# A nanobody against archaeal inosine-5'-monophosphate dehydrogenase

A leucine on a helix of the target, archaeal inosine-5'-monophosphate dehydrogenase, offered a nanobody a hydrophobic foothold in an otherwise largely polar site. Acidic side chains lay farther along that helix and in the neighbouring loops. Every structure and outcome described here was predicted by a model, and none was tested experimentally.

Target sequence: MSALVKDYMTRKIEVVAPDDSVLSAIELMVEHDQGSVIVIDENDKVIGIFTERDVLRHYLTNQSKFLHLKVSEVMSSPVHTVPETMKVSEALGIMNKKNVRRLPVVDNDGKMIGFVSWKELFTKVPKELL

Starting nanobody: DVQLQESGGGSVQAGGSLTLSCTASGLVSSIRTMGWYRQAPGKERELIATITSRGITAYKDSVQGRFIITRDNTGDNTKSTVTLQMNRLKPEDTAVYYCNTVSSGDYKKTWGQGTRVTVSS

Predicted starting complex, target first:
């Protein structure tokens, strides 16, 4: 049988709303030592990702205004999401193709319910199930 | 859950000062940032100031240098208070002011009733 995303995903998520400040997003990234944070709307839908690359891309043009901007103004979109029923092997393939280390996991209604990471899948999933 | 209570609004002439207060209660140990928003009639709610648990602040350009956000990082762990000192007020600052939080593990915003600030010319 195949290993599924739902069996290995992280259900405790650290996310921000689109109208949260860039300062709030960076604080979460620093606190959790994460290179990115997922942006979700009031309906729990994934609408973007804010990354270290976005900080580099946008800081110089905004300077003192940067930390006050809304995350939605500087985030990357769209974001590739996966269903919880996806095979881990397929999710790893998507991460490789998209050059991303994490994918948001959504339910049948498109609501974010967790995420999977390359590191967690590679270290926790038995090799014979990949 | 976090409950929010704003206070300190009122009417003032241009050039005056007001101090707003916001008390968060409930699960306050999870709060990472607190911020002030405002909404003028017919306009969208806008973020004007943010403060982190570390005391790092960010301001909207139009209030930078006039408004000071501070956060009580001491004392009672069942409540958290943020204050907005508003100086050199302008008629354009007239709005209902709301505070809000961003918490670890929970991103959904809880909005209070707000506190009205009216600045007359």
């Amino acid at each position: 049988m195949s290993a599924l995303v739902k069996d290995y995903m992280t259900r405790k998520i650290e996310v921000v709303a689109p109208d949260d400040s860039v300062l709030s997003a960076i604080e979460l990234m620093v606190e959790h030592d994460q290179g990115s944070v997922i942006v979700i709307d009031e309906n729990d839908k994934v609408i973007g990702i804010f990354t270290e690359r976005d900080v580099l891309r946008h800081y110089l043009t905004n300077q003192s205004k940067f930390l006050h901007l809304k995350v939605s103004e500087v985030m990357s979109s769209p974001v590739h999401t996966v269903p919880e029923t996806m095979k881990v092997s397929e999710a790893l393939g998507i991460m490789n193709k998209k050059n991303v280390r994490r994918l948001p996991v959504v339910d049948n209604d498109g609501k974010m319910i967790g995420f999977v990471s390359w590191k967690e899948l590679f270290t926790k999933v038995p090799k014979e199930l990949l | 859950d976090v409950q929010l209570q704003e206070s300190g609004g009122g009417s003032v002439q241009a050039g005056g000062s007001l101090t707003l207060s916001c008390t968060a209660s409930g699960l306050v140990s999870s709060i990472r940032t607190m911020g002030w928003y405002r909404q003028a009639p017919g306009k969208e709610r806008e973020l004007i100031a943010t403060i982190t648990s570390r005391g790092i602040t960010a301001y909207k350009d139009s209030v930078q240098g006039r408004f000071i956000i501070t956060r009580d990082n001491t004392g009672d762990n069942t409540k958290s208070t943020v204050t907005l000192q508003m100086n050199r007020l302008k008629p354009e600052d007239t709005a209902v002011y709301y505070c809000n939080t961003v918490s670890s593990g929970d991103y959904k915003k809880t909005w209070g009733q707000g506190t009205r600030v009216t600045v007359s010319s």

Residues are numbered sequentially along each chain, without an antibody numbering scheme. At the start, the binder's CDR2 covered that leucine, target L23, while its framework met target H68. CDR1 lay against target S24 and E31, and CDR3 reached the loops bearing target E14, D20 and D44. Each trial edited the incumbent, meaning the best design so far, and was compared with it.

## Trial 1: K109R

K109R changed a CDR3 lysine that formed a salt bridge with target D20. The variant ranked worse and was set aside. The arginine paired with target D19 as well as D20 and rested on A17, but binder K108 lost its salt bridge to target D44. The larger charged group may have gained local contacts at the expense of the rest of the loop.

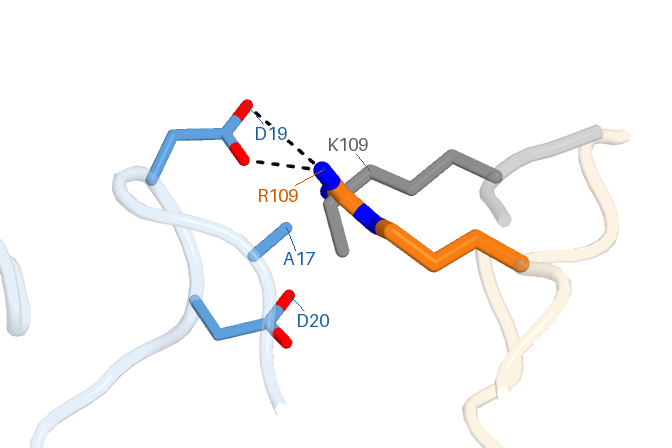
K109R beside target A17, D19 and D20, with the old side chain in gray, the new one in orange and target residues in blue. Each close-up shows one of several predicted models, with close polar atoms joined by dashes; the text goes by what most predictions agree on, which may be fewer bonds.

## Trial 2: Y59D

Binder Y59, in CDR2, only grazed target H68 before the edit Y59D. The design ranked far worse, and the model could not place it confidently on the target. So slight a contact does not explain the result. The tyrosine may have supported the binder's own structure, holding its neighbours A58 and K60 in position.

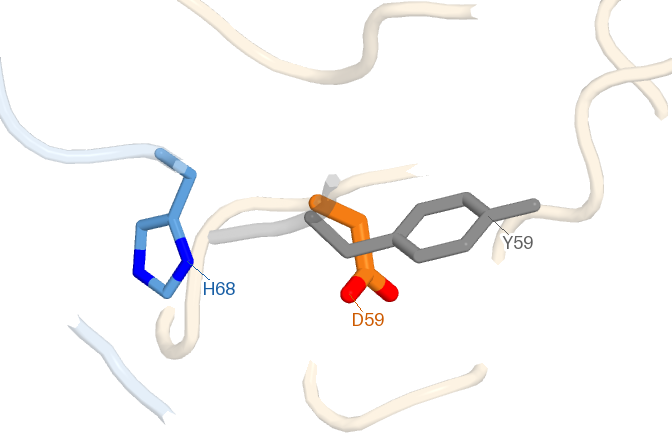
Y59D near target H68.

## Trial 3: S53K+D106R

S53K+D106R altered a CDR2 serine that brushed target E27 and a CDR3 aspartate with no lasting target contact. The pair ranked better and became the incumbent.

K53 found no regular partner, whereas R106 formed a salt bridge with target D44, which binder Y107 and K108 released. Binder R32 gained bonds to target E14 and H32. Both edits made the binder more positive, which plausibly suited this acidic surface, but neither was tested alone.

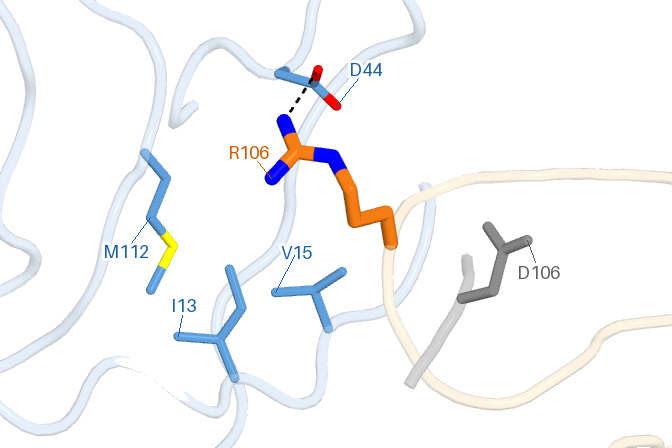
D106R with target I13, V15, D44 and M112.

## Trial 4: A58W

The small CDR2 residue A58 nestled against target L23, L67 and H68, and A58W gave it the largest side chain available. The ranking fell far below the incumbent's, with no reliable pose. The space probably accommodated a methyl group and little more, leaving an indole ring to push the partners apart.

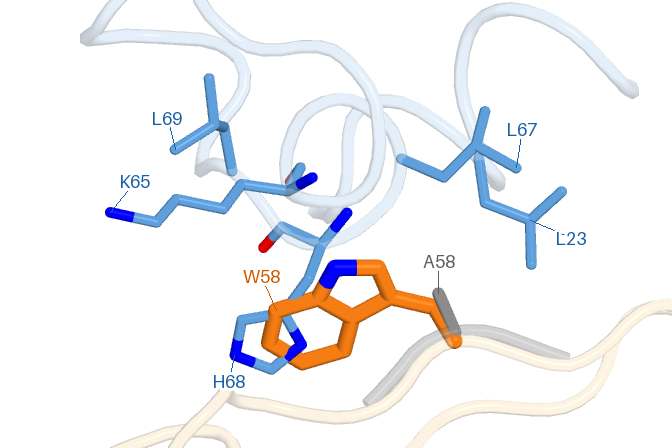
A58W laid onto the earlier design's pose, among target L23, K65, L67, H68 and L69.

## Trial 5: S104Y

S104Y replaced a CDR3 serine that made only glancing contact with target E14. This design ranked better, and the edit was carried forward.

The tyrosine lay against target E14, L28 and E31 and hydrogen-bonded to E31. Binder R32 let go of target E14, E31 and H32 and bonded instead to the side chain and backbone of S24. Tyrosine likely suited this mixed patch because its ring could cover a leucine while its hydroxyl met a carboxylate.

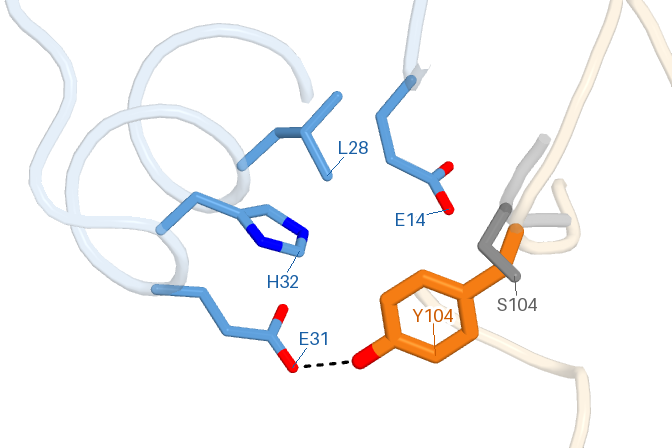
S104Y with target E14, L28, E31 and H32.

## Trial 6: G105P+K109I

In CDR3, G105 made a backbone hydrogen bond with target E14, and K109 now formed salt bridges with target D19 and D20. With G105P+K109I, the design ranked far worse and had no dependable pose. Proline restricts the backbone and lacks an amide hydrogen, while isoleucine cannot pair with an acid. Either change could have unsettled the loop, and this trial could not separate them.

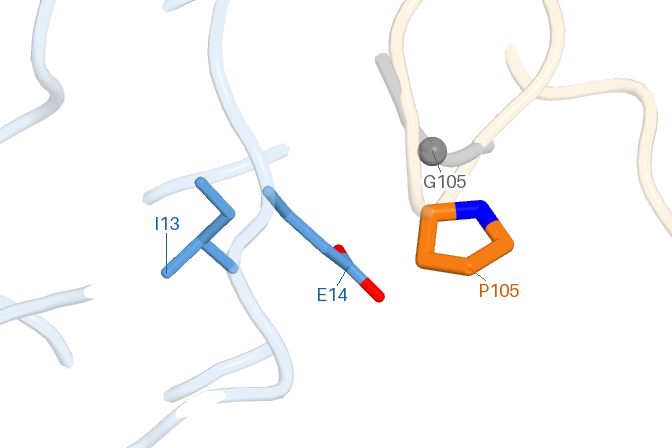
G105P near target I13 and E14.

## Trial 7: G105P

G105P was next made alone, again at the glycine bonded to target E14. It ranked worse, leaving the incumbent in place.

The proline merely skimmed target I13, E14 and V15. Binder R32 lost its bonds to target S24, and binder R106 its bond to the backbone of target M112, suggesting that the rigid ring distorted the surrounding fit. The drop was smaller than in trial 6, so K109I had probably added harm there.

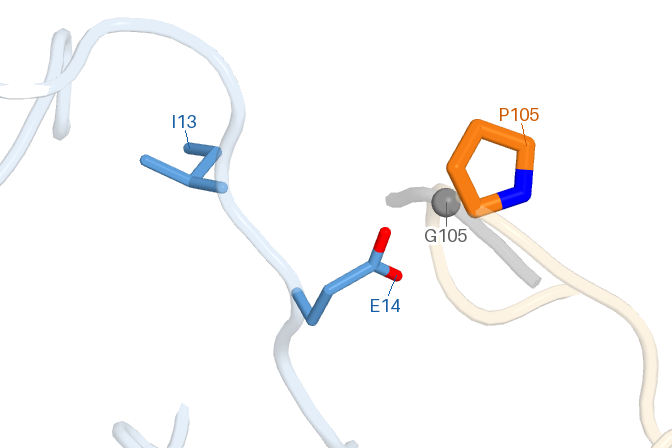
G105P, as a single edit, beside target I13 and E14.

## Trial 8: R54V+Y104F

R54V+Y104F changed the CDR2 arginine that paired with target E27 and the CDR3 tyrosine that lay on target E14, L28 and E31. The result ranked far worse.

V54 made no consistent contact, and F104 had left its patch, only just reaching target D20. Binder R32 returned to target E14 and E31, and binder T50 came off target L23. Removing both a charge and a hydroxyl that faced glutamates may have let the binder shift, though the share of each edit remained unknown.

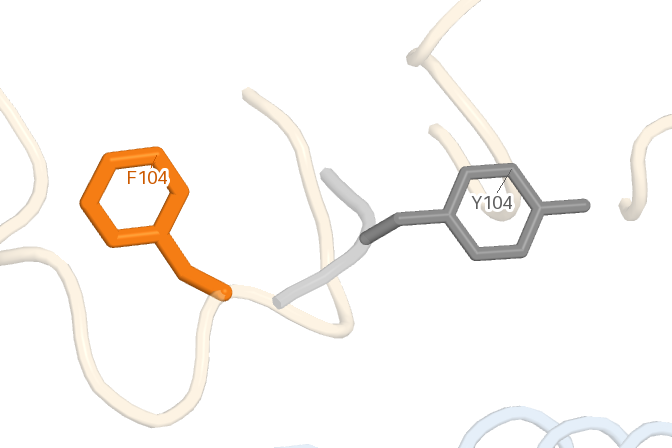
Y104F, with the old binder laid onto the new pose and no target residue close enough to be drawn.

## Trial 9: A58E

A58E put an acidic side chain on the alanine that sat against target L23, L67 and H68. The design ranked far worse, and its placement was uncertain. Glutamate and tryptophan differ greatly in chemistry, yet both outsize alanine, which pointed to crowding as the shared cause. Burying a charge beside leucines may have added a further cost.

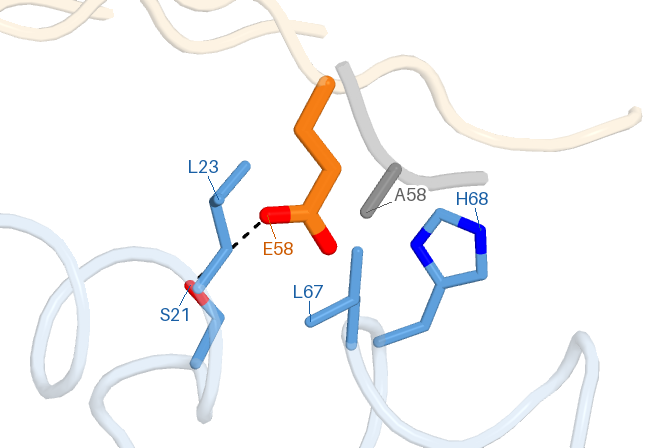
A58E among target S21, L23, L67 and H68.

## Trial 10: Y104T+G105H

Y104T+G105H edited adjacent CDR3 residues: the tyrosine on target E14, L28 and E31, and the glycine bonded to E14. The combination ranked worse and was dropped.

T104 touched target V15, V16 and L28 but did not bond to E31, and H105 had no stable contact. Binder R106 also lost its salt bridge to target D44. A shorter side chain at 104, a bulkier one at 105, or both could have reseated the loop.

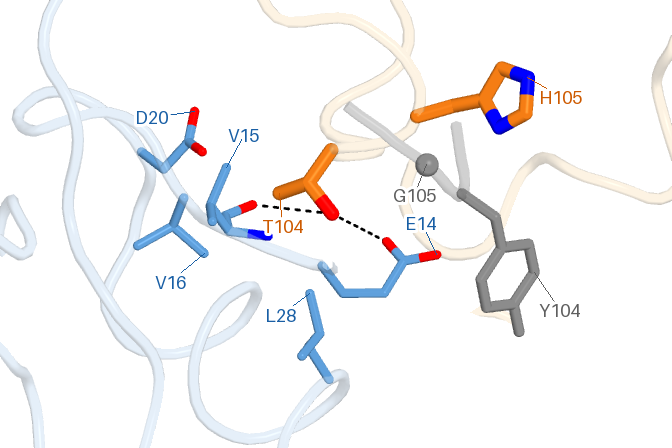
Y104T+G105H, with the old binder laid onto the new pose, near target E14, V15, V16, D20 and L28.

## Trial 11: T33V

CDR1 residue T33 rested on target S24, and T33V exchanged its hydroxyl for a methyl group. The ranking was essentially unchanged, so the incumbent kept threonine. Valine rested on S24 in the same way. The two side chains are similar in shape, which apparently mattered more here than polarity.

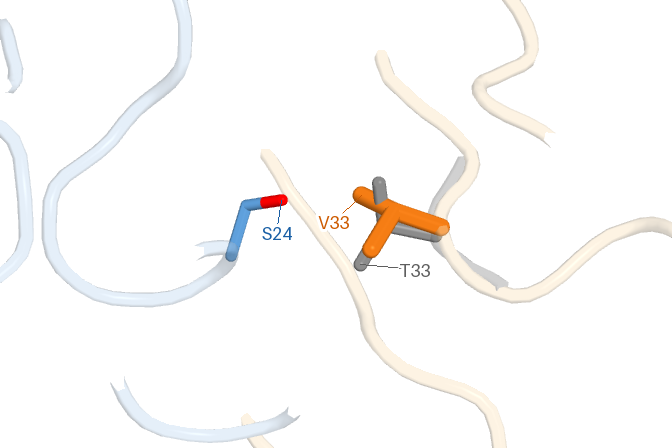
T33V against target S24.

## Trial 12: T50D

T50D introduced an aspartate at a CDR2 position that lay against target L23. The variant ranked better and took over as the incumbent.

D50 gave up the leucine contact and hydrogen-bonded to target S21. Binder R32 gained a salt bridge with target D20, a bond to the backbone of V15 and contact with E27, while binder Y104 lost its contact with target E14 and its bond to E31. Even on an acidic target, a carboxylate could evidently fit where a hydroxyl awaited it. The benefit may have come from that bond, the resettling of R32, or both.

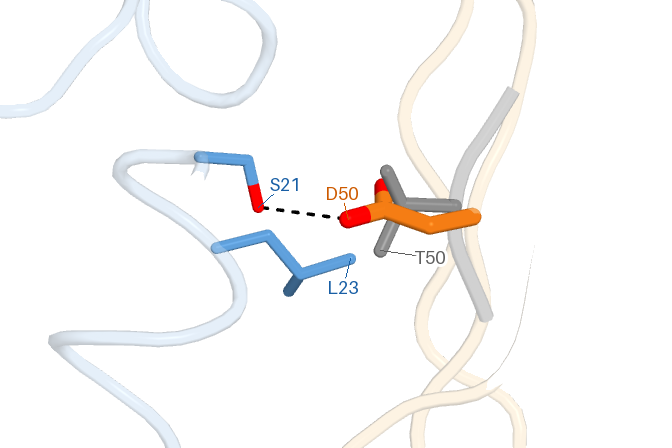
T50D beside target S21 and L23.

## Trial 13: G105S

By now the backbone of binder G105 bonded to target E14 and V15. G105S ranked about level with the incumbent and was not adopted. The serine held no steady contact and binder R32 lost its bond to target V15, while binder Y104 gained packing on target E27. The glycine's bonds thus seemed dispensable, and the earlier cost of proline more likely reflected its shape and rigidity.

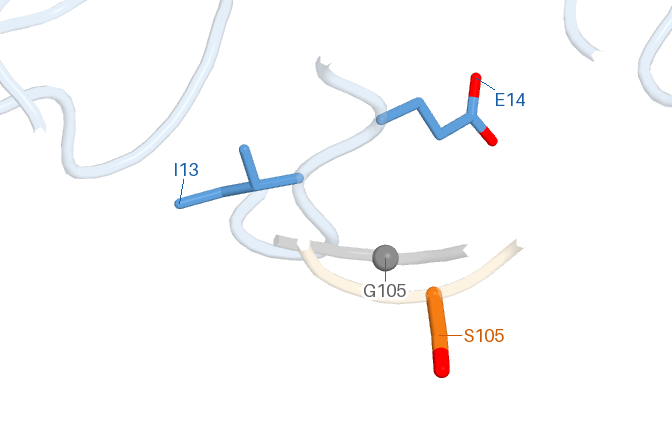
G105S near target I13 and E14.

## Trial 14: Y107R

Y107R replaced a CDR3 tyrosine that covered target V16, A17 and I40. There was no appreciable change in rank, and tyrosine stayed.

The arginine retained those contacts, extended to target D41 and E42, and hydrogen-bonded to the backbone of I40 and D41. However, binder R32 lost its bond to target V15, and binder Y104 its bond to target E27. The gains and losses may have cancelled.

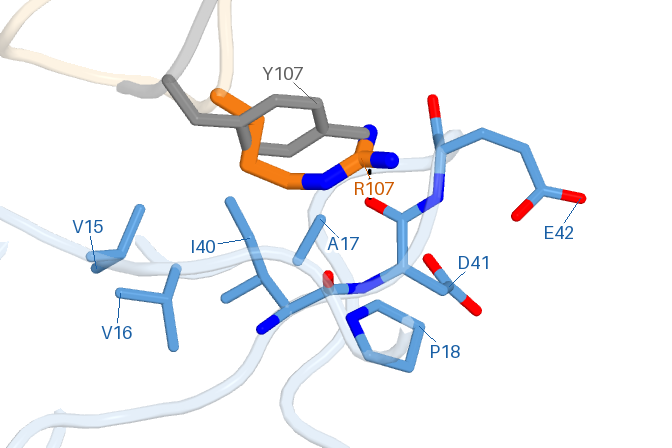
Y107R with target V16, A17, I40, D41 and E42.

## Trial 15: R54Y

Binder R54 formed salt bridges with target E27 and E31 when R54Y was tried. This design ranked worse. The tyrosine leaned on E27 without replacing the charge pairing, and binder R32 lost its contacts with target V15, D20 and E27. Binder Y104 regained its bond to target E31, apparently too little to compensate. Together with trial 8, this suggested that the helix's glutamates favored a positive partner at 54.

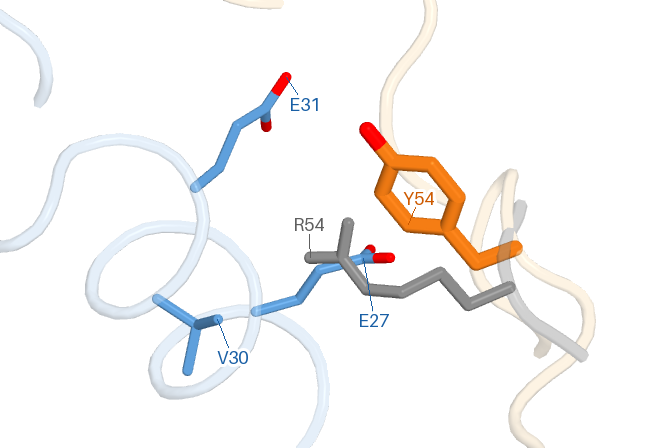
R54Y facing target E27, V30 and E31.

## Trial 16: V102R+G105S

V102R+G105S changed a CDR3 valine in faint contact with target D20 and S24, along with the glycine bonded to target E14 and V15. The pair ranked worse than the incumbent.

R102 formed a salt bridge with target D20, and S105 again lacked a steady partner. Binder R32 lost its hold on D20 and on the backbone of target V15 and S24. Since G105S alone had been neutral, V102R was the likelier cause, perhaps because it competed with R32 for the same aspartate.

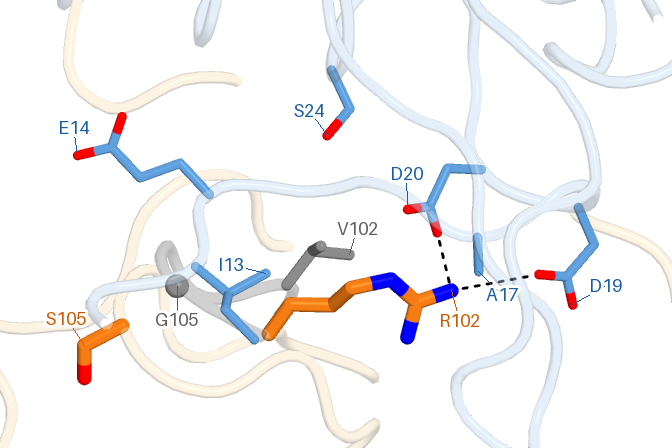
V102R+G105S with target I13, E14, A17, D19, D20 and S24.

## Trial 17: Y107F

Y107F removed the hydroxyl from the binder tyrosine lying on target V16, A17 and I40. The two designs ranked about the same, and the incumbent stood. Phenylalanine covered the same residues and also reached target V15. As with arginine, a long or broad side chain with a nonpolar surface seemed sufficient for this patch.

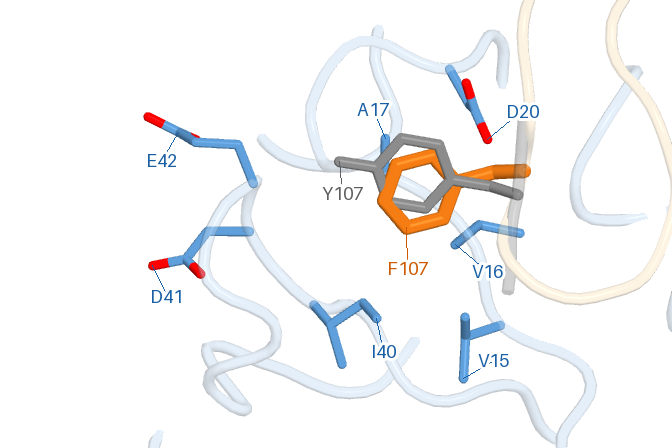
Y107F with target V15, V16, A17 and I40.

## The final design

The best design came from trial 12 and carried T50D+S53K+S104Y+D106R. It ranked far better than the starting nanobody, and its predicted interface was confident.

Final sequence: DVQLQESGGGSVQAGGSLTLSCTASGLVSSIRTMGWYRQAPGKERELIADITKRGITAYKDSVQGRFIITRDNTGDNTKSTVTLQMNRLKPEDTAVYYCNTVSYGRYKKTWGQGTRVTVSS

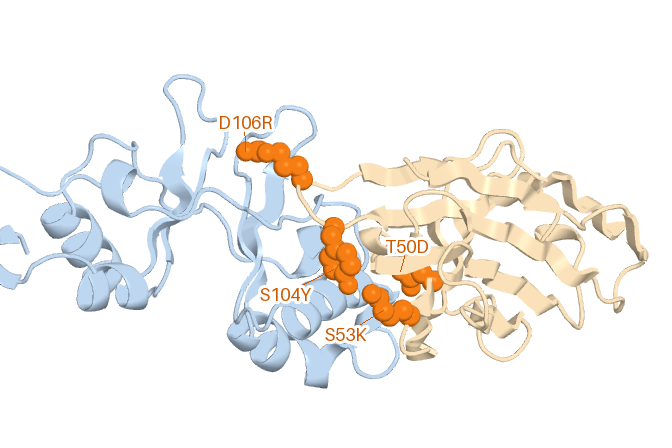
The whole final complex, with the target in pale blue, the binder in pale orange and the side chains that differ from the start as orange spheres.

## What this target wants from a binder

The predictions favored positive side chains placed opposite particular acids: binder R32 at target D20, R54 at E27 and E31, R106 at D44, and K109 at D19 and D20. R106 arrived together with K53, so its separate worth was unresolved. Extra charge pairing did not guarantee a gain, since arginine at 102 or 109 came with losses elsewhere.

Around target L23, L67 and H68, the predictions favored the small alanine at binder 58, with T52 and I56 also covering L23 and L47 and K60 holding H68. They preferred aspartate at 50, facing target S21, and tyrosine at 104, lying over target L28 and reaching a helix glutamate. Other binder positions were more forgiving: 33 accepted threonine or valine, 105 glycine or serine, and 107 tyrosine, phenylalanine or arginine.

The changes to avoid, by these predictions, were a larger side chain at binder 58, aspartate in place of Y59, proline at 105, loss of the positive charge at 54 or probably at 109, and new contacts that displace R32 from its partners.